# Mutating a nanobody against the transcriptional regulator RipA

The target was RipA, a helix-turn-helix transcriptional regulator from Actinomycetota, with this sequence: MIVATFPMGPGSVFDWHAHPDHQLAWSSSGVLTVRSEDSTWVLPPTRALWIPAGVPHQTLSSGSATMQTLYVRPAGCPISWPAPTPVAASLLLAELIAYLDSDTLDAQRRARGEAVLADLLEPVGLATIELRMPAGEPARRVAQALRANPADKRTLADWGREVAASGRTLERAFLADTGVPFARWRTLLRLRAALPALAAGEPVGNVARHVGYESTSAFVAAFSRETGTTPAAHFRRRAGATDPDTSRPASD

The starting binder was a nanobody of 125 residues: QVQLQESGGGLVQAGGSLRLSCAASGRTRRIITMGWFRQAPGKEREFVATINLRPLLTYYTDSVKGRFTISRDNAKNTVYLQMNSLKPDDTAVYYCAASRYGYTDYSPEGNYDYWGQGTQVTVSS

Modelled complex:
């Protein structure tokens, strides 16, 4: 395994690429976004993504991040997952990556550390939010404006006046091109736009307001419906493990 | 603890080709990025091309794009700059540089930890 460190400033992008090594994408600080053909993952330091060899992907950082990624030769690798797989990034995994990022380890110590690292890779659920853009005008113009400002509250009728089209024409175009009605498309856009701020630990109420929700409870309900988890819980470090404390009564 | 040695510079007529080589030696395990900078007489040193060794990604300054190709030989810890369709404006001292970090785009010279001594490229009209 090879550890490579990538300091990433705000707006940094590794454009679409593939490589013959497996990759464990992880950041020691900040939030990474990884895109594949079909999916997008938002990775705070509590999550990593296993990217199988040959899978095309793109890596982004909206804020500052330090990516410390592992490249693993497929030959002799015990992991054969066929698709990008989110894994929990425990404190032990993080420290082991730092340990392997040394040029002073002998071959035997390095091999033992690599074997332990492979044992620590435990798949977790990490919801993705799929969003297609409309292909044609004028719906594409509406969608681009909403991507630039997810909190925009204009109705399809309002947008129809802006782009000189009927609301019915826009609704039909969104459904045909994206597979979902406009109202759901906008909900998915807002939830996806919320993920980096949630992953950075920003207060849920502030995130909800910034992406256009008037009520925190409406945002939490929408997020939970689309992802299967609450905004507060989604990025917790111990995701994927059975937690006996999740049902325990609070006793402050 | 990394040494960089350039070779392959020289005099060439406009429209000609040269290949520069940069061999890295010493503790090279953590070298992620290697690249080329150049300095023409009376000008500041400018970025030419870089290659991230993991993953293998390349970046070029606009004035050389399509004419220059950066590549690597991992077995020899060597990076090459193939320079085709050379112009008199390409005349400069070409420096090899290396970093322990990877980058998402070109990098300012301040991000490079190790530098070679340079090799002269002269393109006659």
């Amino acid at each position: 395994m090879i550890v490579a460190t990538f300091p990433m400033g705000p707006g940094s992008v590794f454009d679409w690429h593939a490589h013959p090594d497996h990759q464990l994408a992880w950041s020691s600080s900040g939030v990474l976004t990884v895109r594949s053909e079909d999916s997008t993952w938002v990775l705070p330091p509590t999550r990593a993504l296993w990217i199988p060899a040959g899978v095309p992907h793109q890596t982004l950082s909206s804020g500052s991040a330090t990516m410390q990624t592992l490249y693993v030769r497929p030959a002799g690798c015990p992991i054969s997952w066929p698709a990008p797989t989110p894994v929990a990034a425990s404190l032990l995994l993080a420290e082991l990556i730092a340990y392997l990022d040394s040029d002073t380890l002998d071959a035997q110590r390095r091999a033992r550390g690599e074997a332990v690292l492979a044992d620590l890779l435990e798949p977790v659920g990490l919801a993705t939010i799929e969003l297609r853009m409309p292909a044609g005008e004028p719906a594409r113009r509406v969608a681009q404006a909403l991507r630039a400002n997810p909190a925009d509250k204009r109705t399809l009728a309002d947008w129809g006046r802006e782009v000189a089209a009927s609301g019915r024409t826009l609704e039909r175009a969104f459904l045909a091109d994206t597979g979902v009605p406009f109202a759901r498309w906008r909900t998915l856009l807002r939830l996806r736009a919320a993920l980096p701020a949630l992953a950075a630990g920003e207060p849920v109420g502030n995130v909800a307001r910034h992406v256009g929700y008037e009520s925190t409870s409406a945002f939490v309900a929408a997020f939970s419906r689309e992802t299967g988890t609450t905004p507060a819980a989604h990025f917790r470090r111990r995701a994927g493990a059975t937690d006996p404390d999740t049902s325990r009564p609070a006793s402050d | 603890q990394v040494q960089l040695q350039e070779s392959g510079g020289g005099l060439v007529q406009a429209g000609g080709s040269l290949r520069l080589s940069c061999a890295a030696s010493g503790r090279t395990r953590r070298i992620i990025t290697m690249g080329w900078f150049r300095q023409a007489p009376g000008k500041e040193r400018e970025f030419v091309a870089t290659i991230n060794l993991r993953p293998l990604l390349t970046y070029y300054t606009d004035s050389v794009k399509g004419r220059f190709t950066i590549s690597r030989d991992n077995a020899k810890n060597t990076v090459y700059l193939q320079m085709n369709s050379l112009k008199p404006d390409d005349t400069a001292v070409y420096y090899c540089a290396a970093s322990r970090y990877g980058y998402t785009d070109y990098s300012p010279e301040g991000n490079y930890d190790y530098w070679g001594q340079g090799t002269q490229v002269t393109v006659s009209s």

Residues are numbered sequentially along each chain, without an antibody numbering scheme. Every structure and outcome here reflects a computational prediction of the interface, and none was measured in a laboratory.

The site lay mainly on the target's N-terminal strands and loops, including Ile2 to Pro7, Phe14, His17 and Tyr71. Beside them were a loop carrying Asp101 and Asp103 and a helix carrying Arg110. The binder's CDR1 reached that charged area, CDR2 faced the aromatic residues, and CDR3 ran alongside the target's Thr5. Each trial was compared with the baseline, meaning the best design up to that point.

## 1. Positions 27 and 29

When introduced together into CDR1, glycine in place of Arg27 and serine in place of Arg29 impaired predicted binding. Arg27 had hydrogen-bonded to the backbone of the target's Asp103, while Arg29 had rested against the target's Arg110 despite their shared positive charge.

Neither small replacement kept a lasting contact, although the binder's Arg30 gained a salt bridge to Asp103. Glycine may have made the loop too flexible, but the two mutations could not be judged separately. The starting design remained the baseline.

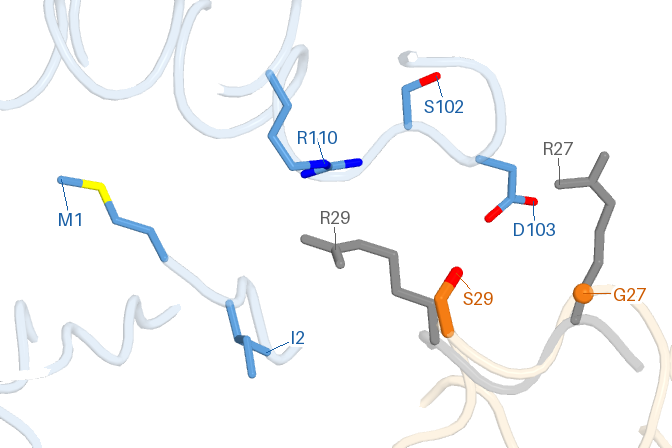
Glycine in place of Arg27 and serine in place of Arg29 near the target's Asp103 and Arg110, with old side chains gray, new ones orange and target residues blue. Dashes in these pictures mark polar contacts in a single prediction; the text counts only contacts that most of the models share.

## 2. Positions 32 and 55

In comparison to the baseline, the binder carrying valine in place of Ile32 and methionine in place of Pro55 showed a gain in predicted affinity. In CDR1, Val32 kept isoleucine's contact with the target's Ala4 and added Phe6. In CDR2, Met55 retained proline's contacts with the target's Phe6 and His17, exchanging Tyr71 for Phe14. The binder's Thr104 lost touch with the target's Val13.

Methionine's flexible, sulfur-containing chain fits well among aromatic rings, which may have helped, though valine could also have contributed. Both mutations were carried forward.

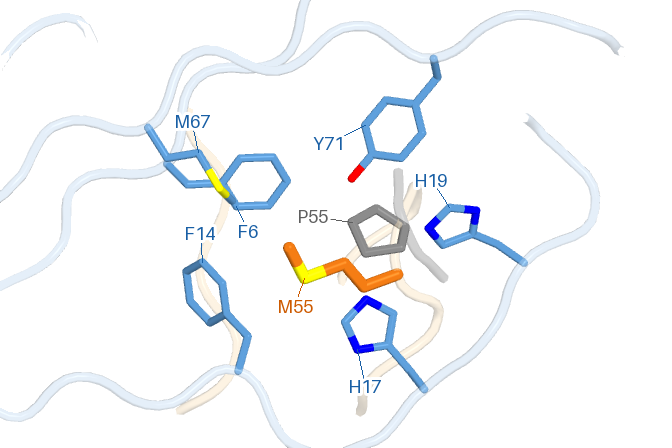
Methionine in place of Pro55, with the target's Phe6, Phe14, His17 and Tyr71.

## 3. Position 101

Isoleucine in place of Tyr101, in CDR3, likely made the binder looser than the baseline. Both side chains lay against the target's Thr5 and Pro7. Elsewhere, the binder's Arg27 lost its packing against the target's Asp103, Arg30 formed a salt bridge with that aspartate, and Asn52 reached the target's Phe6.

These contacts did not clearly explain the loss. A branched, wholly nonpolar side chain may have suited this position poorly. Tyrosine stayed.

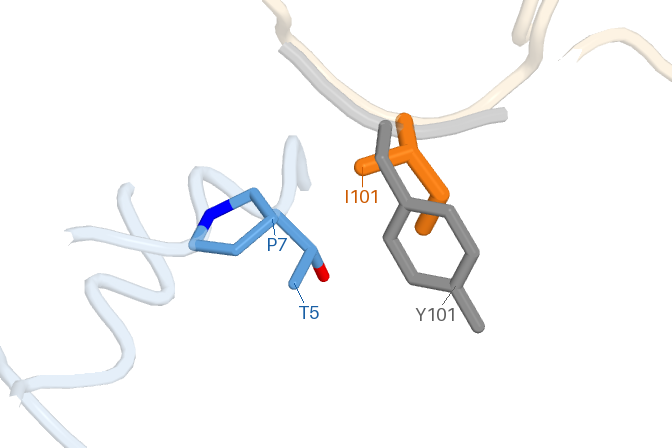
Isoleucine in place of Tyr101, beside the target's Thr5 and Pro7.

## 4. Positions 54 and 57

Tyrosine in place of Arg54 and methionine in place of Leu57 were evaluated together in CDR2, and the resulting binder was predicted to be tighter than the baseline. Tyr54 touched the target's Ile2 and Tyr71, as arginine had. Met57 lay against the target's Asp15 and His17, whereas leucine had met Phe14. The binder's Asn52 also gained contact with the target's Phe6.

An uncharged ring plausibly suited the Ile2 and Tyr71 surface, and methionine offered longer reach, but their shares of the gain were unknown. Both entered the baseline.

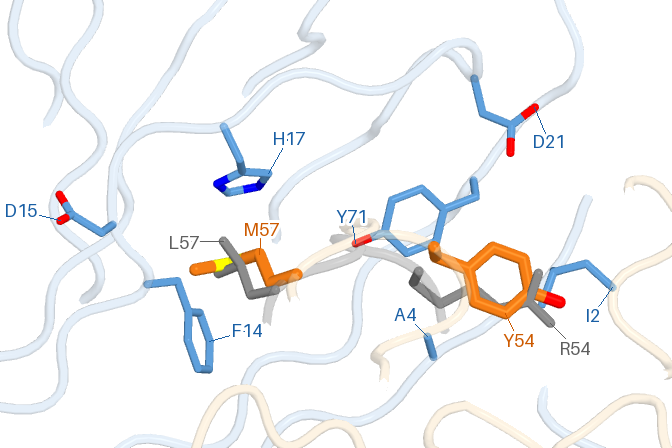
Tyrosine in place of Arg54 and methionine in place of Leu57, with the target's Ile2, Phe14, Asp15, His17 and Tyr71.

## 5. Positions 29 and 30

Asparagine in place of Arg29, with proline in place of Arg30, was unfavorable for predicted binding. In this baseline, Arg29 hydrogen-bonded to the backbone of the target's Met1 and touched Ile2 and Arg110. Arg30 formed a salt bridge with the target's Asp101 and leaned against Asp103.

Afterward, Asn29 met only Asp103, and Pro30 only Ile2. Losing the positive charge beside the aspartates was a plausible cost, as was proline's restriction of the backbone. Neither mutation was kept.

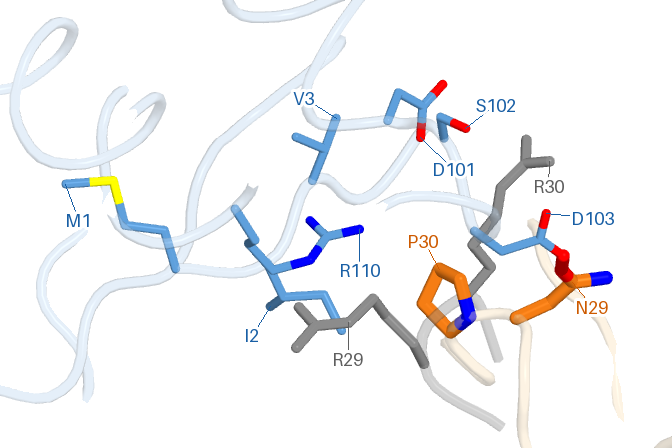
Asparagine in place of Arg29 and proline in place of Arg30, near the target's Met1, Ile2, Asp101, Asp103 and Arg110.

## 6. Positions 54 and 101

In the variant with leucine in place of Tyr54 and tryptophan in place of Tyr101, modelled binding was far weaker than in the baseline. Leu54 still met the target's Tyr71 but no longer Ile2, which the binder's Arg29 also lost. Trp101 kept the target's Thr5 and gave up Pro7.

Leucine may have covered too little surface, while tryptophan's larger ring system may have fitted awkwardly. Either or both could have been responsible, and both tyrosines were retained.

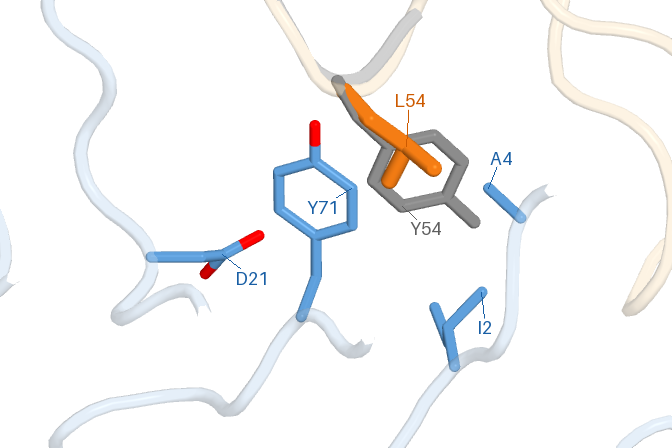
Leucine in place of Tyr54, with the target's Ile2 and Tyr71.

## 7. Positions 27 and 29

When introduced into the binder, asparagine in place of Arg27 and glutamate in place of Arg29 had essentially no effect on predicted binding. Asn27 lacked arginine's contacts with the target's Asp103. Glu29 only grazed the target's Ile2, losing the Met1 hydrogen bond and forming no salt bridge with Arg110.

Meanwhile, the binder's Arg30 paired with Asp103, and its Met57 and Thr104 reached the target's Phe14 and Ser12, respectively. These gains and the removal of charge repulsion may have offset the losses, or the original contacts may have mattered little. The baseline was unchanged.

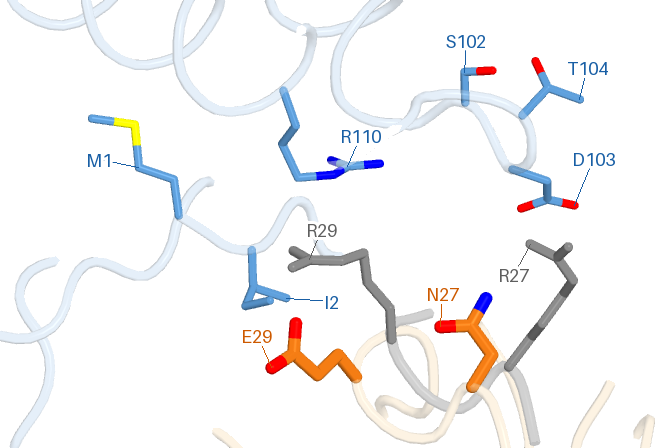
Asparagine in place of Arg27 and glutamate in place of Arg29, near the target's Met1, Ile2, Asp103 and Arg110.

## 8. Positions 30 and 101

Relative to the baseline, the binder carrying tyrosine in place of Arg30 and tryptophan in place of Tyr101 showed a loss of computed affinity. Tyr30 lay against the target's Ser102 and Asp103 and hydrogen-bonded to Arg110 and the Ser102 backbone, but the salt bridge to the target's Asp101 was gone. Trp101 again touched the target's Thr5 without Pro7.

The new hydrogen bonds apparently could not make up for losing the salt bridge, the proline contact, or both. The pair was discarded.

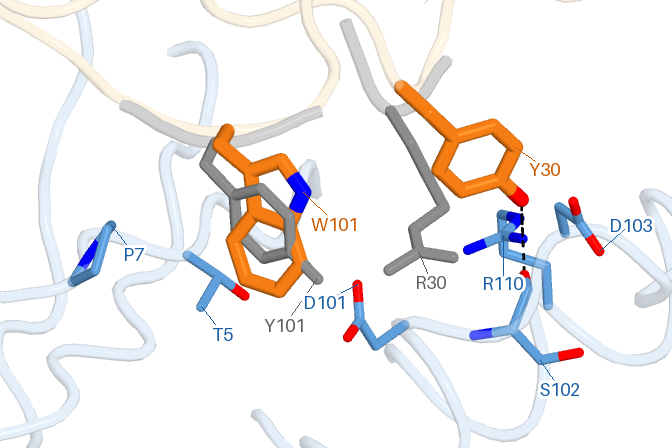
Tyrosine in place of Arg30 and tryptophan in place of Tyr101, with the target's Thr5, Pro7, Asp101, Ser102, Asp103 and Arg110.

## 9. Position 52

Leucine in place of Asn52, in CDR2, likely made the binder tighter than the baseline. Asparagine had touched the target's Phe6. Leucine settled against Phe14 instead, and the binder's Met57 gained contact with the same ring.

Burying a polar amide beside phenylalanines costs hydrogen bonds to water, so a hydrocarbon side chain was probably the better match. Because it was made alone, this mutation could be credited with the gain. It joined the baseline.

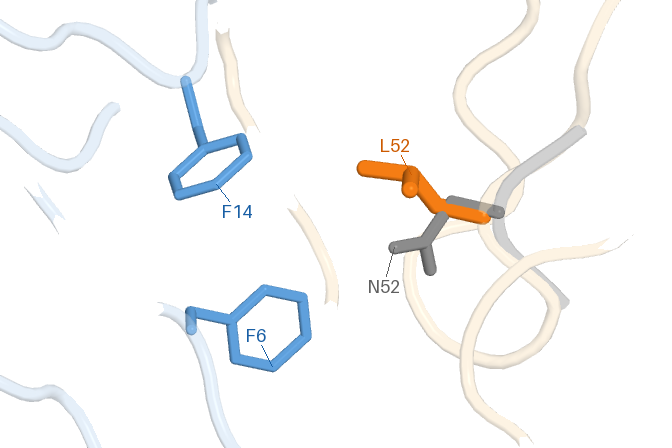
Leucine in place of Asn52, beside the target's Phe6 and Phe14.

## 10. Position 102

Tryptophan in place of Gly102 was evaluated in CDR3, and the resulting binder was predicted to be far looser than the baseline. Glycine had formed a backbone-to-backbone hydrogen bond with the target's Thr5. Tryptophan touched the target's Phe6 and Phe14, but that bond disappeared, as did the contact between the binder's Thr104 and Phe14.

Glycine has no side chain and allows backbones to approach closely. Adding one probably disturbed the loop's fit against the strand, despite the new aromatic contacts. Glycine stayed.

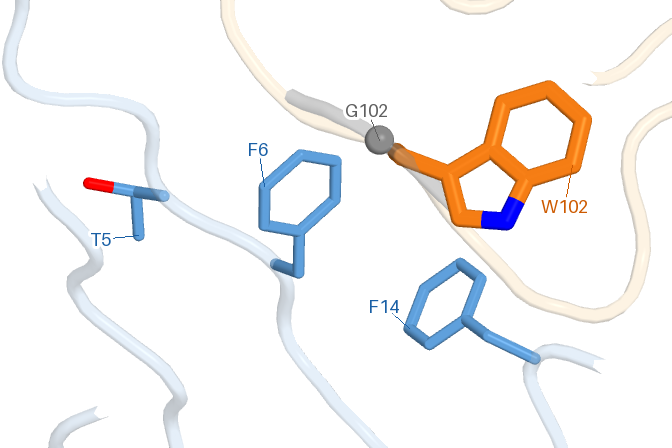
Tryptophan in place of Gly102, with the target's Thr5, Phe6 and Phe14.

## 11. Positions 32 and 57

Arginine in place of Val32, combined with tyrosine in place of Met57, was unfavorable for modelled binding. Arg32 kept the target's Ala4 and hydrogen-bonded to the Val3 backbone, but lost Phe6. Tyr57 preserved methionine's contacts with the target's Phe14, Asp15 and His17, adding a hydrogen bond to the Asp15 backbone.

The binder's Thr104 gained the target's Met8 and Ser12, while Arg27 slipped from Asp103 and Arg29 from Ile2. A charge on the nonpolar patch at Ala4 and Phe6 may have been costly, though tyrosine's role was unresolved. Neither was adopted.

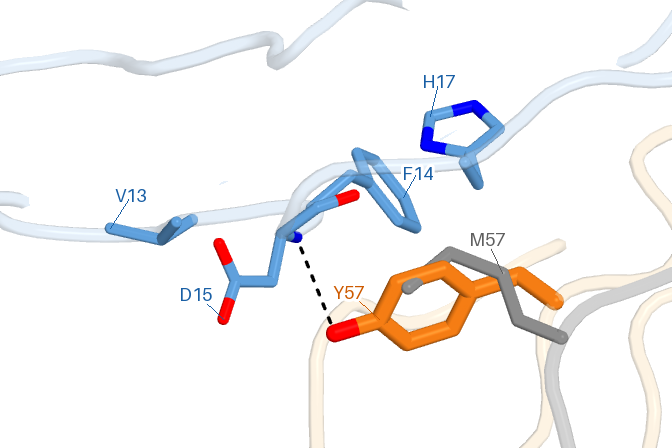
Tyrosine in place of Met57, with the target's Phe14, Asp15 and His17.

## 12. Position 101

In the variant with glutamine in place of Tyr101, predicted binding was about as strong as in the baseline. Glutamine maintained the contacts with the target's Thr5 and Pro7, and the binder's Leu56 picked up the target's His19.

An aromatic ring therefore seemed dispensable here. Isoleucine had kept the same partners yet fared worse, suggesting that shape or a polar tip mattered. With no gain, tyrosine remained.

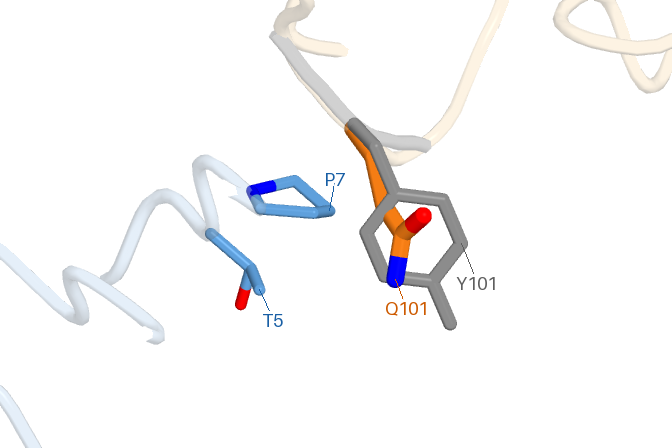
Glutamine in place of Tyr101, beside the target's Thr5 and Pro7.

## 13. Positions 102 and 103

When introduced together, histidine in place of Gly102 and phenylalanine in place of Tyr103 greatly impaired predicted binding. His102 touched the target's Phe6 and Phe14 but lost the backbone bond to Thr5. Phe103 did not sustain tyrosine's contact with the target's Pro7. The binder's Arg27, Val32 and Thr104 also came away from the target's Asp103, Phe6 and Phe14, respectively.

The resemblance to trial 10 suggested crowding at binder position 102, although removing the tyrosine hydroxyl may have contributed. The baseline stood.

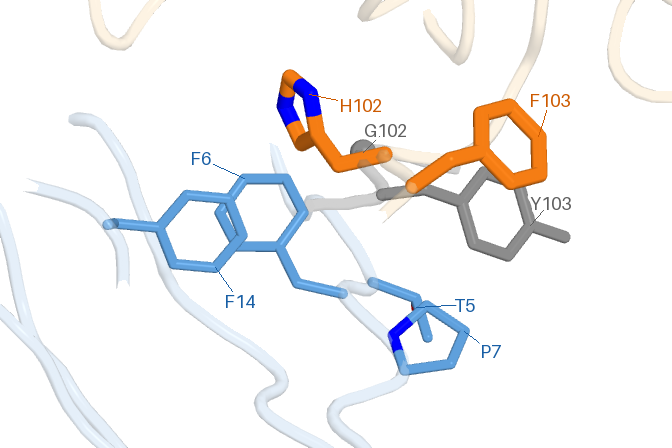
Histidine in place of Gly102 and phenylalanine in place of Tyr103, with the target's Thr5, Phe6, Pro7 and Phe14.

## 14. Positions 54 and 102

In comparison to the baseline, the binder carrying isoleucine in place of Tyr54 and alanine in place of Gly102 showed a large loss of predicted affinity. Ile54 still touched the target's Ile2 and Tyr71. Ala102 preserved the backbone bond to the target's Thr5 and added contact with Phe6. However, the binder's Val32 lost Phe6, and its Arg29 lost Ile2.

Even a methyl group may have crowded the interface, so the hydrogen bond alone did not guarantee a good fit. Losing the tyrosine ring was another possible cause, as in trial 6. Both mutations were dropped.

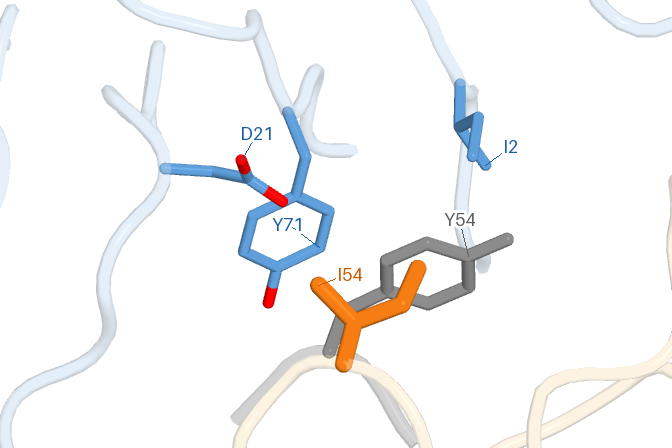
Isoleucine in place of Tyr54, with the target's Ile2 and Tyr71.

## 15. Positions 27 and 29

Asparagine in place of Arg27 and lysine in place of Arg29 likely left the binder neither tighter nor looser than the baseline. Asn27 only brushed the target's Asp103. Lys29 lost the contacts with the target's Met1 and Ile2 while keeping a positive charge near Arg110.

Elsewhere, the binder's Arg30 and framework Lys76 formed salt bridges with the target's Asp103 and Asp21, respectively, and Leu56 reached His19. Since glutamate had given a similar result, the charge at binder position 29 seemed to matter little. The baseline was retained.

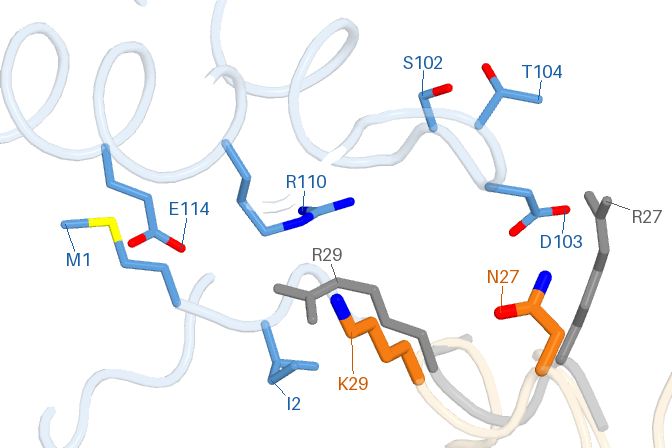
Asparagine in place of Arg27 and lysine in place of Arg29, near the target's Met1, Ile2, Asp103 and Arg110.

## The best design and what the predictions favored

The best design emerged from trial 9 and carried Val32, Leu52, Tyr54, Met55 and Met57. It was predicted to bind far better than the starting nanobody, with a confidently modelled interface.

Its sequence was: QVQLQESGGGLVQAGGSLRLSCAASGRTRRIVTMGWFRQAPGKEREFVATILLYMLMTYYTDSVKGRFTISRDNAKNTVYLQMNSLKPDDTAVYYCAASRYGYTDYSPEGNYDYWGQGTQVTVSS

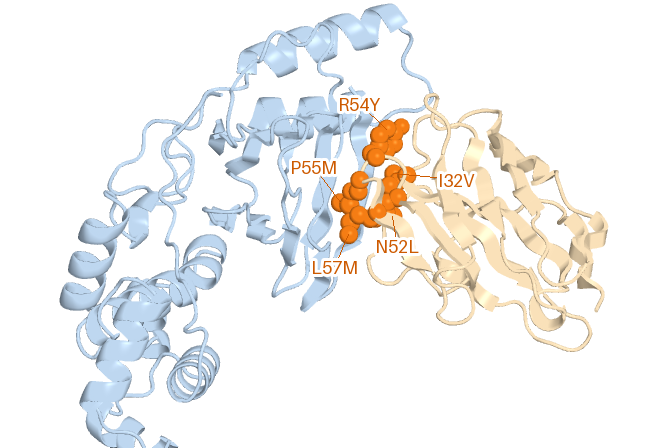
The whole final complex, with the target pale blue, the binder pale orange and side chains that differ from the start shown as orange spheres.

The predictions favored uncharged, largely hydrophobic side chains over the target's aromatic patch. Binder Leu52 against the target's Phe14 had the clearest support. Val32, Met55 and Met57 covered the surface around the target's Ala4, Phe6, Phe14 and His17, while Tyr54 met Ile2 and Tyr71. These four were selected only in pairs, so their individual value was less certain.

In CDR3, the predictions favored glycine at position 102, with its backbone bonded to the target's Thr5. Every variant with a side chain there fared far worse, although only tryptophan was tested alone. Binder position 101 accepted tyrosine or glutamine against the target's Thr5 and Pro7. In CDR1, designs keeping Arg30 beside the target's Asp101 were preferred, while positions 27 and 29 tolerated asparagine paired with glutamate or lysine, but not glycine paired with serine.

The predictions argued against bulk at binder position 102 and isoleucine at 101. On the evidence of paired mutations, they also discouraged tryptophan at 101, arginine at 32, and leucine or isoleucine at 54. Overall, they favored a close nonpolar fit around the target's phenylalanines that left the CDR3 backbone undisturbed.